Client: My target is a NUDIX domain-containing protein from Actinomadura harenae. The site combines an exposed strand edge, hydrophobic side chains and scattered charges. How can a minibinder satisfy them all?

Target: MVVQRSARGLLVQEGKLVLIKRTRPGRSPYFVAPGGKVEDSDPSVAAALRREVREELGGTIGIPTQVLLITDVLGIGSEGVRRLGVQHFFAAALLGYDLSARAGREFTRPHPPPPRTNEKVHQHQDPDELAAVDLKPPRLAGYLAANLTAVTAEATRAGSARHDERMLR

Starting binder: MDEFSEEEIEKLQKSIKEEVSKMKKEGKSLDEINEYIIKAVMKAYEKYPKSKGKEFTVYLNPN

Backbone model:
């Protein structure tokens, strides 16, 4: 069995959790945390999260703190070897983002055939609004239902860890 | 012994949660805790070599 790691961000900006809305043909819309697979060139799981946030949002984050680990068998890969998916979830401040500055967006150009693979950034103002959305995976939704306030506090604390400087990061 | 029973899944998840709580109190690093969880899950799958698996969730912070 081989391990495949992913880094996901529970990113908070101005007290709001930042999610990506996905729309696919034949399915109702759903939401996911920003992130993706850890690559061999990433020096750490946290570095992979910073790279993914830059690529997906054109964004930067504060100090990430891992708050959750989800494992799942992703199926049987080539040669009959099972892959164990390991998703690391980090609470972090989103310090800023710019969708026009996303790295690698040229590989995915907006175009009529794929309007159905639309991904849009959404912010949620409080925990009650979050309960109204279809958040994947379901175990993340269960975790946040119980812990969103603490996750938000942790993300905000890490993002404001400068003691007296207005210049930071 | 083809798949995990629901009882076995709950027992494993409870065991991992208890050990992680102990490791946190002992001041173990996040990397040590992550490594423990991954190894424990992989070891459990050795008992069920054909299993497609189940999700395991470990809360690291908070709770």
């Amino acid at each position: 069995m081989v391990v495949q790691r992913s880094a996901r961000g529970l990113l908070v900006q101005e007290g709001k959790l930042v999610l990506i809305k996905r729309t696919r043909p034949g399915r109702s819309p759903y939401f996911v945390a920003p992130g993706g697979k850890v690559e061999d060139s990433d020096p750490s799981v946290a570095a992979a999260l910073r790279r993914e946030v830059r690529e997906e949002l054109g964004g930067t984050i504060g100090i990430p703190t891992q708050v959750l680990l989800i494992t799942d068998v992703l199926g049987i890969g080539s040669e009959g070897v099972r892959r164990l998916g390991v998703q690391h979830f980090f609470a972090a401040a989103l310090l800023g983002y710019d969708l026009s500055a996303r790295a690698g967006r040229e590989f995915t150009r907006p175009h009529p055939p794929p309007p159905r693979t639309n991904e849009k950034v959404h912010q949620h103002q409080d925990p009650d609004e979050l309960a109204a959305v279809d958040l994947k995976p379901p175990r993340l939704a269960g975790y946040l239902a119980a812990n969103l306030t603490a996750v938000t506090a942790e993300a905000t604390r890490a993002g404001s860890a400068r003691h007296d400087e207005r210049m930071l990061r | 012994m083809d798949e995990f029973s629901e009882e076995e899944i709950e027992k494993l998840q409870k065991s991992i949660k208890e050990e992680v709580s102990k490791m946190k109190k002992e001041g173990k690093s996040l990397d040590e805790i992550n490594e423990y969880i991954i190894k424990a899950v992989m070891k459990a799958y050795e008992k069920y070599p054909k299993s497609k698996g189940k999700e395991f969730t470990v809360y690291l912070n908070p709770n």

Consultant: Initially, the binder's strand pairs with target residues V67 to T71, while its second helix covers target L69, L84 and V86. Residues numbered above 63 are the target's, as are M1, V3 and R5; the rest are the binder's unless specified. All structures and binding outcomes here are computed, with nothing measured.

Client: The first trial is F56→G. F56 pairs its backbone with target T71.

Consultant: Predicted binding is reduced. Glycine keeps that pairing, but binder V58 loses its backbone bond to L69. Glycine's flexibility probably loosens the strand.

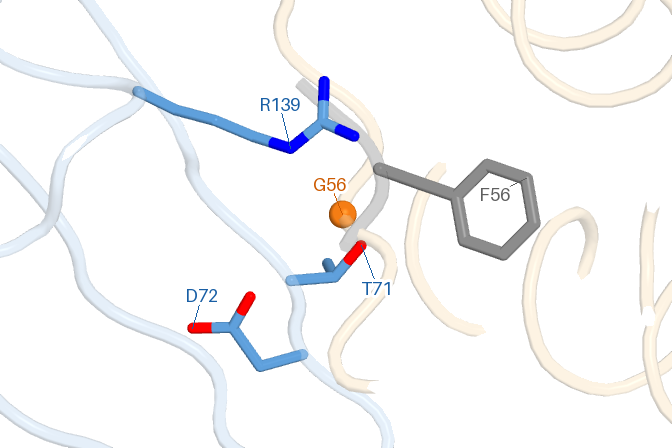
F56→G near target T71, D72 and R139, with the old side chain gray, the new one orange and target residues blue. These views use one predicted model apiece and draw its polar contacts as dashes; the text goes by what most predictions agree on, which may be fewer bonds.

Client: What about I38→L/N61→S? Helical I38 touches target V86, while loop residue N61 hydrogen-bonds through its backbone to V67 and Y143.

Consultant: The pair reduces predicted binding. Leucine still reaches V86, but serine only grazes V67 and loses those bonds. Looser anchoring there is plausible, though neither replacement is tested alone.

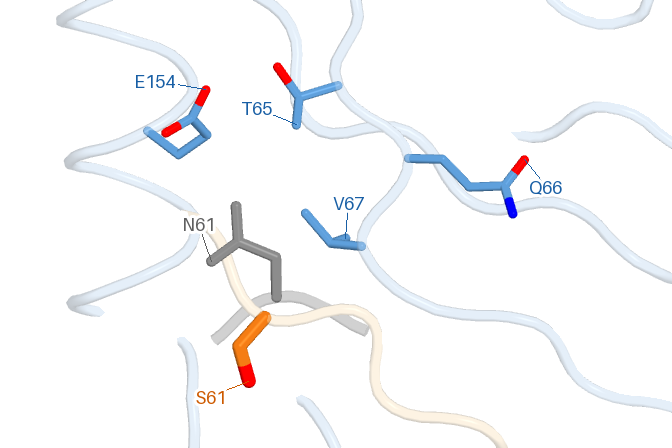
N61→S near target T65, Q66, V67 and E154.

Client: And F56→I, at the strand position paired with target T71?

Consultant: Predicted binding is improved, and this becomes the template. Isoleucine keeps the pairing and adds a backbone hydrogen bond to T71, while binder Y45 bonds to T71's backbone and G53 to D72. Beta-branched side chains favor extended backbones, which may settle the strand.

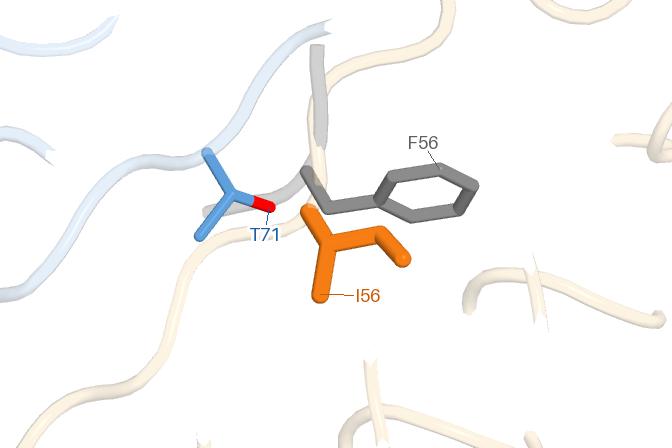
F56→I beside target T71.

Client: Next is L30→F/E46→L, in the second helix. L30 rests against target Q66; E46 skims M1 and R82.

Consultant: Predicted binding is essentially unchanged, so the template stays. Phenylalanine keeps the Q66 contact and leucine meets M1. Extra hydrophobic surface apparently offers little here.

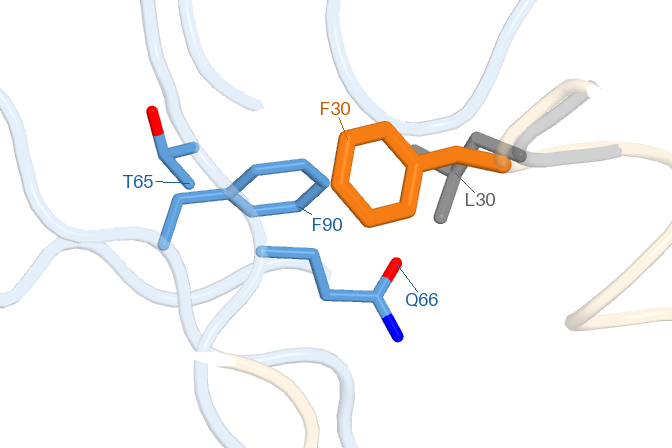
L30→F near target T65, Q66 and F90.

Client: How does N34→Q/E46→W fare? Helical N34 hydrogen-bonds to target Q66 and touches H88; E46 lies at the fringe.

Consultant: It leaves predicted binding about unchanged. Glutamine repeats asparagine's contacts, and tryptophan hardly reaches M1 or R82. Either amide seems to serve at 34.

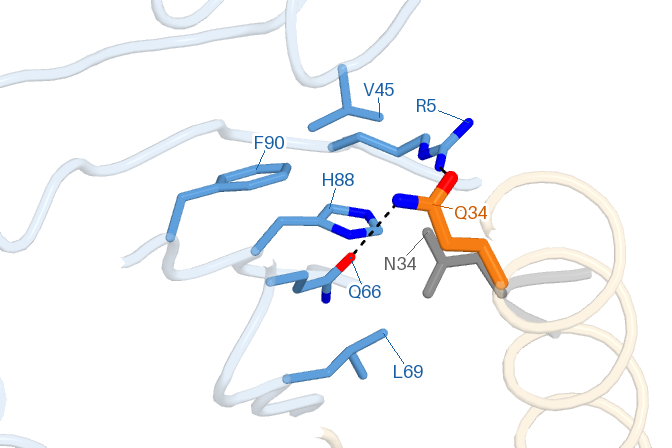
N34→Q near target R5, Q66, L69 and H88.

Client: Consider N34→D/S51→T. Besides N34's contacts with Q66 and H88, this involves a loop serine that brushes target D72.

Consultant: Here predicted binding is reduced. Aspartate forms a salt bridge with R5 but abandons Q66 and H88, while threonine only skirts V73 and R82. The bridge may be a poor exchange for the amide's contacts, although threonine could contribute.

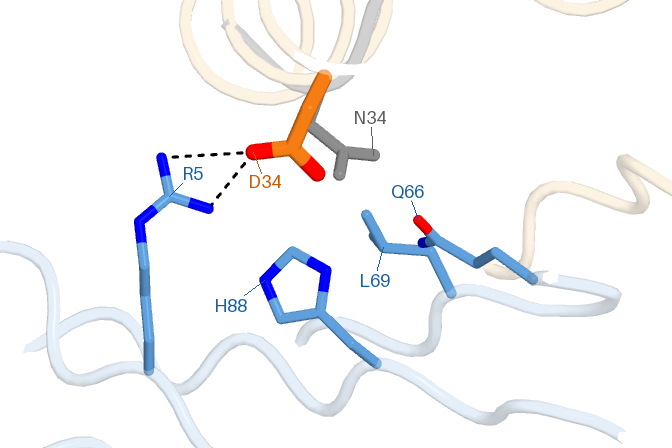
N34→D near target R5, Q66, L69 and H88.

Client: What happens with K52→D/T57→A? Loop residue K52 glances off target D72, V73 and L74; T57, in the strand, touches L68.

Consultant: Together they improve predicted binding, and both enter the template. Aspartate contacts V73 and forms a salt bridge with R82, while alanine sits against R139. Binder E6 replaces E55 as R139's salt-bridge partner. Better charge matching and a closer strand fit are plausible, but the credit cannot be divided.

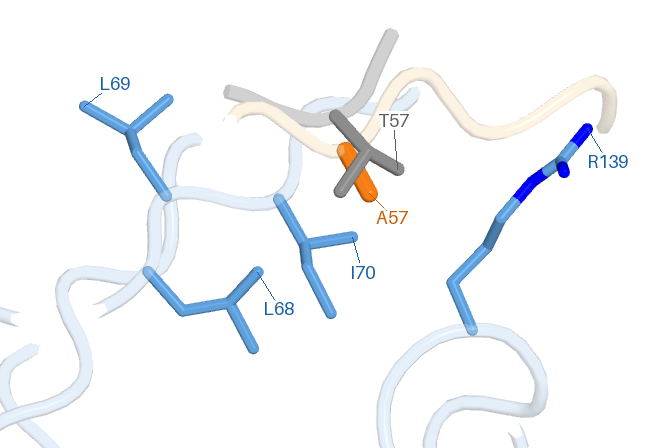
T57→A near target L68, L69, I70 and R139.

Client: Now E18→K/E55→Q. E18, in the first helix, has no lasting target contact. Loop residue E55 touches I70 and P138, hydrogen-bonds with R139, and lies beside the similarly charged D72.

Consultant: Predicted binding is effectively unchanged, and neither is kept. Lysine makes no lasting contact either. Glutamine preserves the R139 bonds and removes the like-charge pairing, but that relief brings no evident gain here.

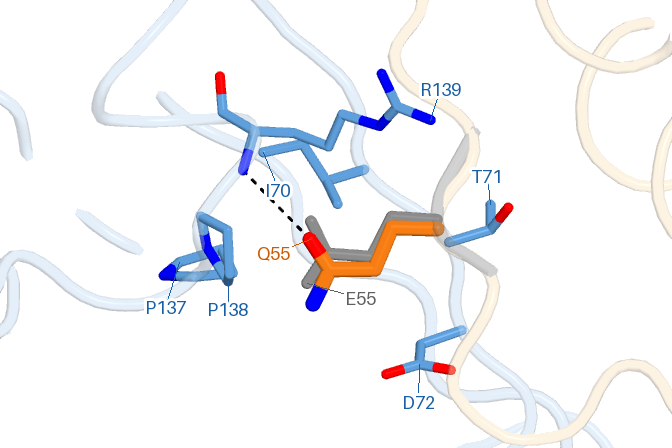
E55→Q near target I70, D72, P138 and R139.

Client: Then I38→K/I56→L/L60→N/P62→V? I38 touches target V86, I56 pairs with T71, L60 pairs with V67 and touches L68, and P62 meets A150.

Consultant: This set reduces predicted binding. Valine reaches V67, N147, A150 and V151, and leucine keeps the T71 pairing. However, lysine leaves V86 for V3, and asparagine gives up the V67 pairing and lies against Y143. Those losses probably outweigh valine's wider reach.

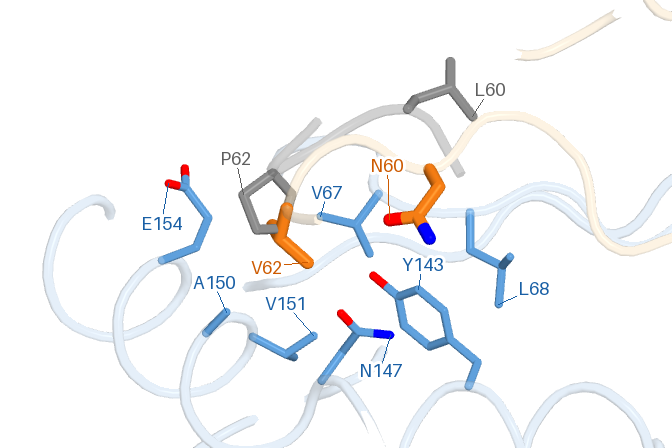
P62→V and L60→N near target V67, L68, Y143 and A150.

Client: What of F4→M/E55→Q/Y59→P/L60→I? F4 has no lasting target contact, E55 lies between D72 and R139, strand residue Y59 touches L68 and Y143, and L60 pairs with V67.

Consultant: Predicted binding is improved, and all four join the template. Methionine stays clear of the target, glutamine keeps the R139 bonds, proline retains tyrosine's partners, and isoleucine keeps the pairing. Binder Y45 gains another hydrogen bond to T71. Since E55→Q brought no gain alongside E18→K, proline and isoleucine may help by restricting the backbone, but neither is isolated.

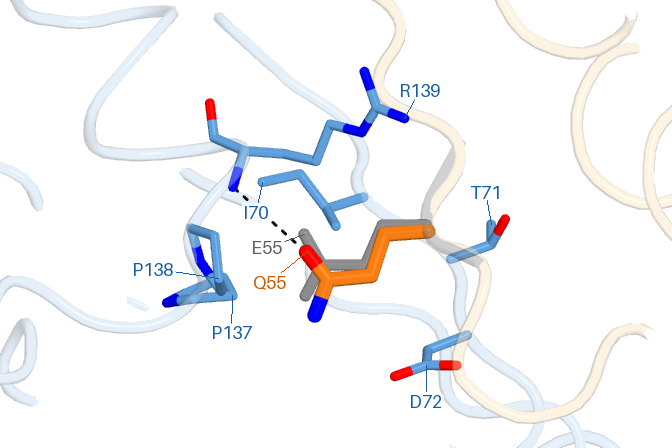
E55→Q near target I70, T71, D72 and R139.

Client: Take L30→T/P49→Q/Q55→W/N61→V. L30 touches target Q66, loop residue P49 grazes R82, Q55 bonds with R139, and N61 bonds to Q66's backbone.

Consultant: The result is reduced predicted binding. Threonine keeps Q66, glutamine 49 makes no lasting contact, and valine pairs with V67. Tryptophan spreads onto P137 and P138 but loses the bond to R139's backbone, while binder Y45 loses its bond to T71's backbone. Added bulk may disturb this polar network.

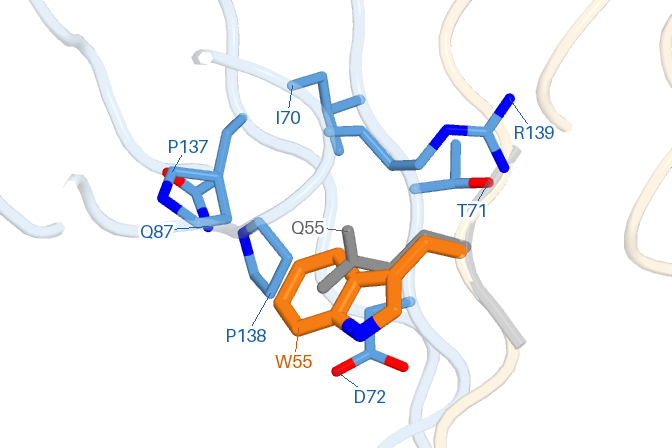
Q55→W near target D72, P137, P138 and R139.

Client: Q55→E/I56→F/A57→T/P59→Y restores starting residues. Currently Q55 bonds with target R139, I56 pairs with T71, A57 touches I70 and R139, and P59 touches L68 and Y143.

Consultant: Predicted binding is greatly reduced. Glutamate bridges to R139 but sits beside acidic D72, and threonine contacts L68 instead of I70 and R139. Phenylalanine and tyrosine keep their positions' partners, yet binder Y45 loses its T71 bonds. This segment seems to position the helix as well as itself.

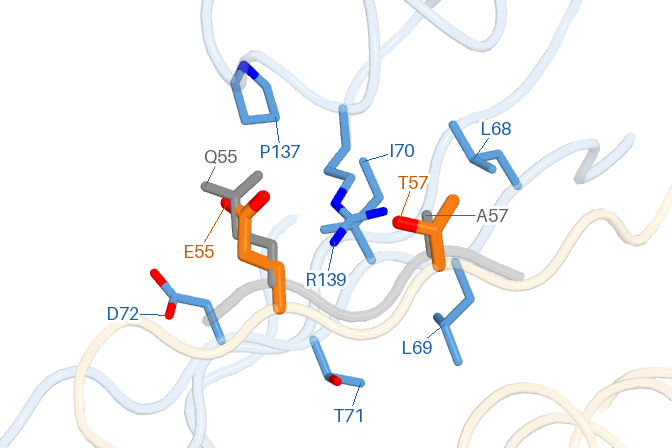
Q55→E and A57→T near target L68, I70, D72 and R139.

Client: And E6→R alone? E6, in the first helix, forms a salt bridge with target R139.

Consultant: Predicted binding remains practically unchanged. Arginine makes no lasting contact, and binder Q13 hydrogen-bonds to R139 instead. The bridge appears dispensable, perhaps because Q13 compensates.

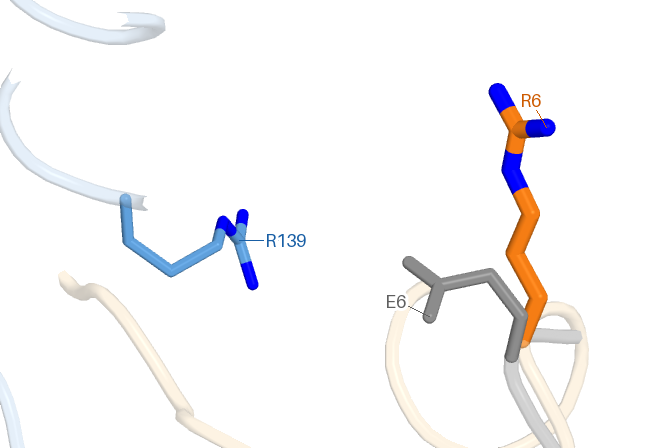
E6→R near target R139.

Client: What about E35→Y? This second-helix glutamate forms a salt bridge with target R5.

Consultant: The swap leaves predicted binding virtually unchanged, and the template stands. Tyrosine finds no stable partner, so the bridge probably contributes little, as is common where water competes for charges.

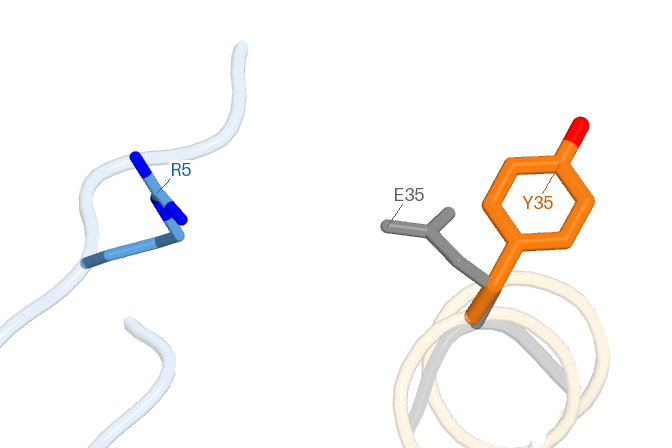
E35→Y near target R5.

Client: Next comes E6→D/I38→N/D52→F/Q55→T. E6 bridges to target R139, I38 touches V86, D52 bridges to R82, and Q55 contacts I70, D72 and R139.

Consultant: Predicted binding is sharply reduced. Both bridges disappear, asparagine only brushes V86, and threonine keeps R139 but leaves I70 and D72. Phenylalanine still touches V73. Given E6's earlier tolerance, the losses at 38, 52 and 55 are likelier causes.

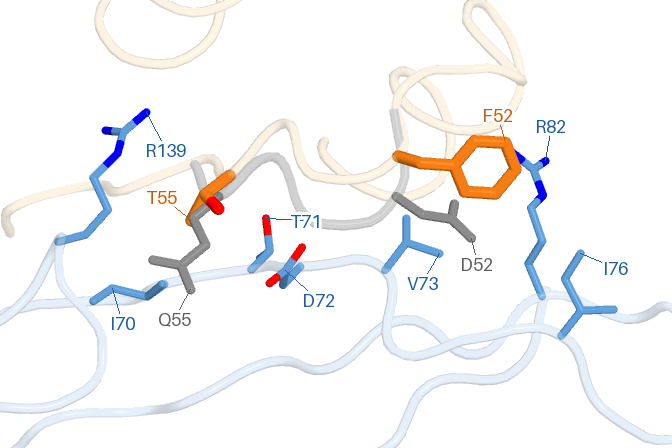
Q55→T and D52→F near target I70, D72, V73, R82 and R139.

Client: How about E6→K/I9→P/V58→F/N61→A? E6 bridges to target R139, nearby I9 grazes it, V58 pairs with L69, and N61 contacts T65, Q66 and V67.

Consultant: These reduce predicted binding. Phenylalanine keeps the pairing and adds contact with L69 and T71, but the other three make no lasting contacts, and binder Y45 loses its T71 bonds. The ring may crowd Y45, proline may disrupt the first helix, or the loss at 61 may matter.

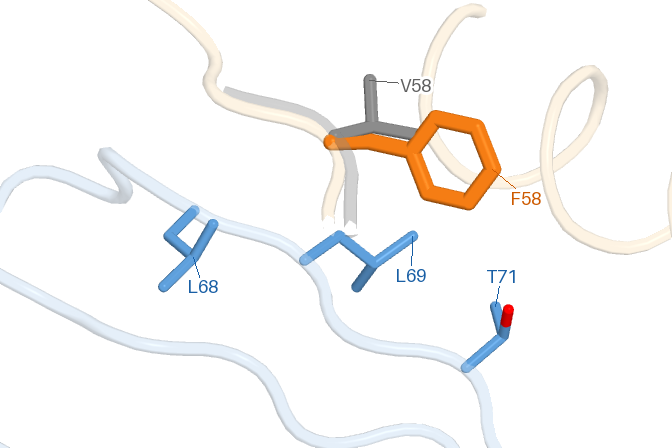
V58→F near target L68, L69 and T71.

Client: Consider D52→L/G53→W in the loop. D52 touches target V73 and bridges to R82; G53's backbone bonds to D72.

Consultant: Predicted binding is strongly reduced. Leucine touches R82 without pairing its charge, and tryptophan reaches L74 and G75 but loses the D72 bond. Binder Y45 again releases T71. The loop probably benefits from an acid and from glycine's freedom to turn.

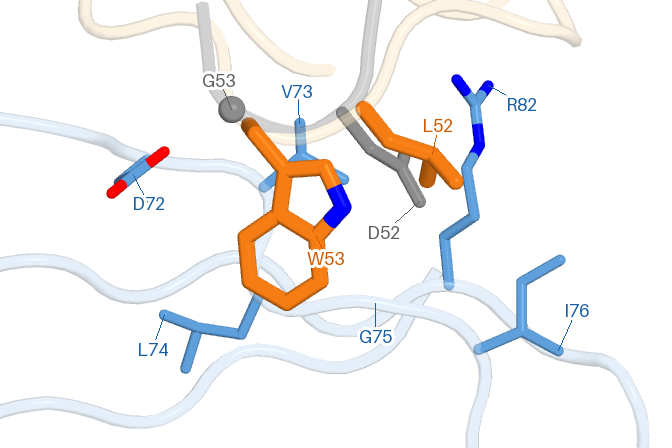
D52→L and G53→W near target D72, V73, L74, G75 and R82.

Client: And I9→F/Y45→R? I9 grazes target R139. Helical Y45 hydrogen-bonds to T71, touches D72, V73 and L84, and bonds through its backbone to R82.

Consultant: Predicted binding is reduced. Phenylalanine stays marginal, while arginine touches only M1 and V73, and binder G53 loses its D72 bond. Losing tyrosine's combination of ring and hydroxyl is the likelier cause.

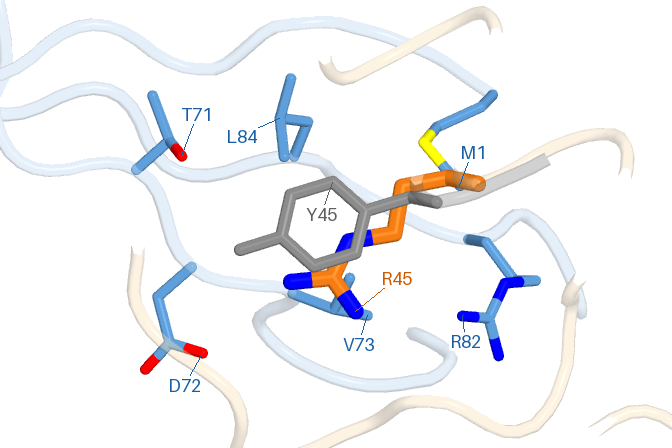
Y45→R near target M1, T71, V73, R82 and L84.

Client: Which design comes out best overall?

Consultant: The template carrying F4→M/K52→D/E55→Q/F56→I/T57→A/Y59→P/L60→I. Its predicted binding is greatly improved over the start, and its modelled interface is confident.

Final binder: MDEMSEEEIEKLQKSIKEEVSKMKKEGKSLDEINEYIIKAVMKAYEKYPKSDGKQIAVPINPN

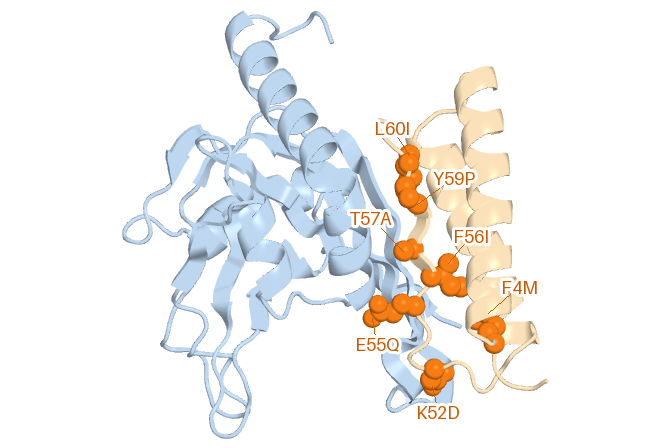
The final complex, with the target pale blue, the binder pale orange and side chains differing from the start as orange spheres.

Client: So what does this target want from a binder?

Consultant: The predictions favor a strand whose positions 56, 58 and 60 pair with target T71, L69 and V67. Isoleucine at 56 has the most direct support; alanine 57, proline 59 and isoleucine 60 are supported only in combinations. The preceding loop suits an acid at 52 facing R82, glycine at 53 beside D72, and glutamine at 55 reaching R139. The helix suits an amide at 34 for Q66, a hydrophobe at 38 for V86, and tyrosine at 45 for T71. Salt bridges from 6 and 35 each look optional.

The predictions argue against glycine at 56 and, less certainly because the changes came in groups, against polar residues at 38 or 60, bulky hydrophobes in the loop, and replacing Y45 or N61. Extra contact tends not to pay when it costs the hydrogen bonds around the target's strand edge.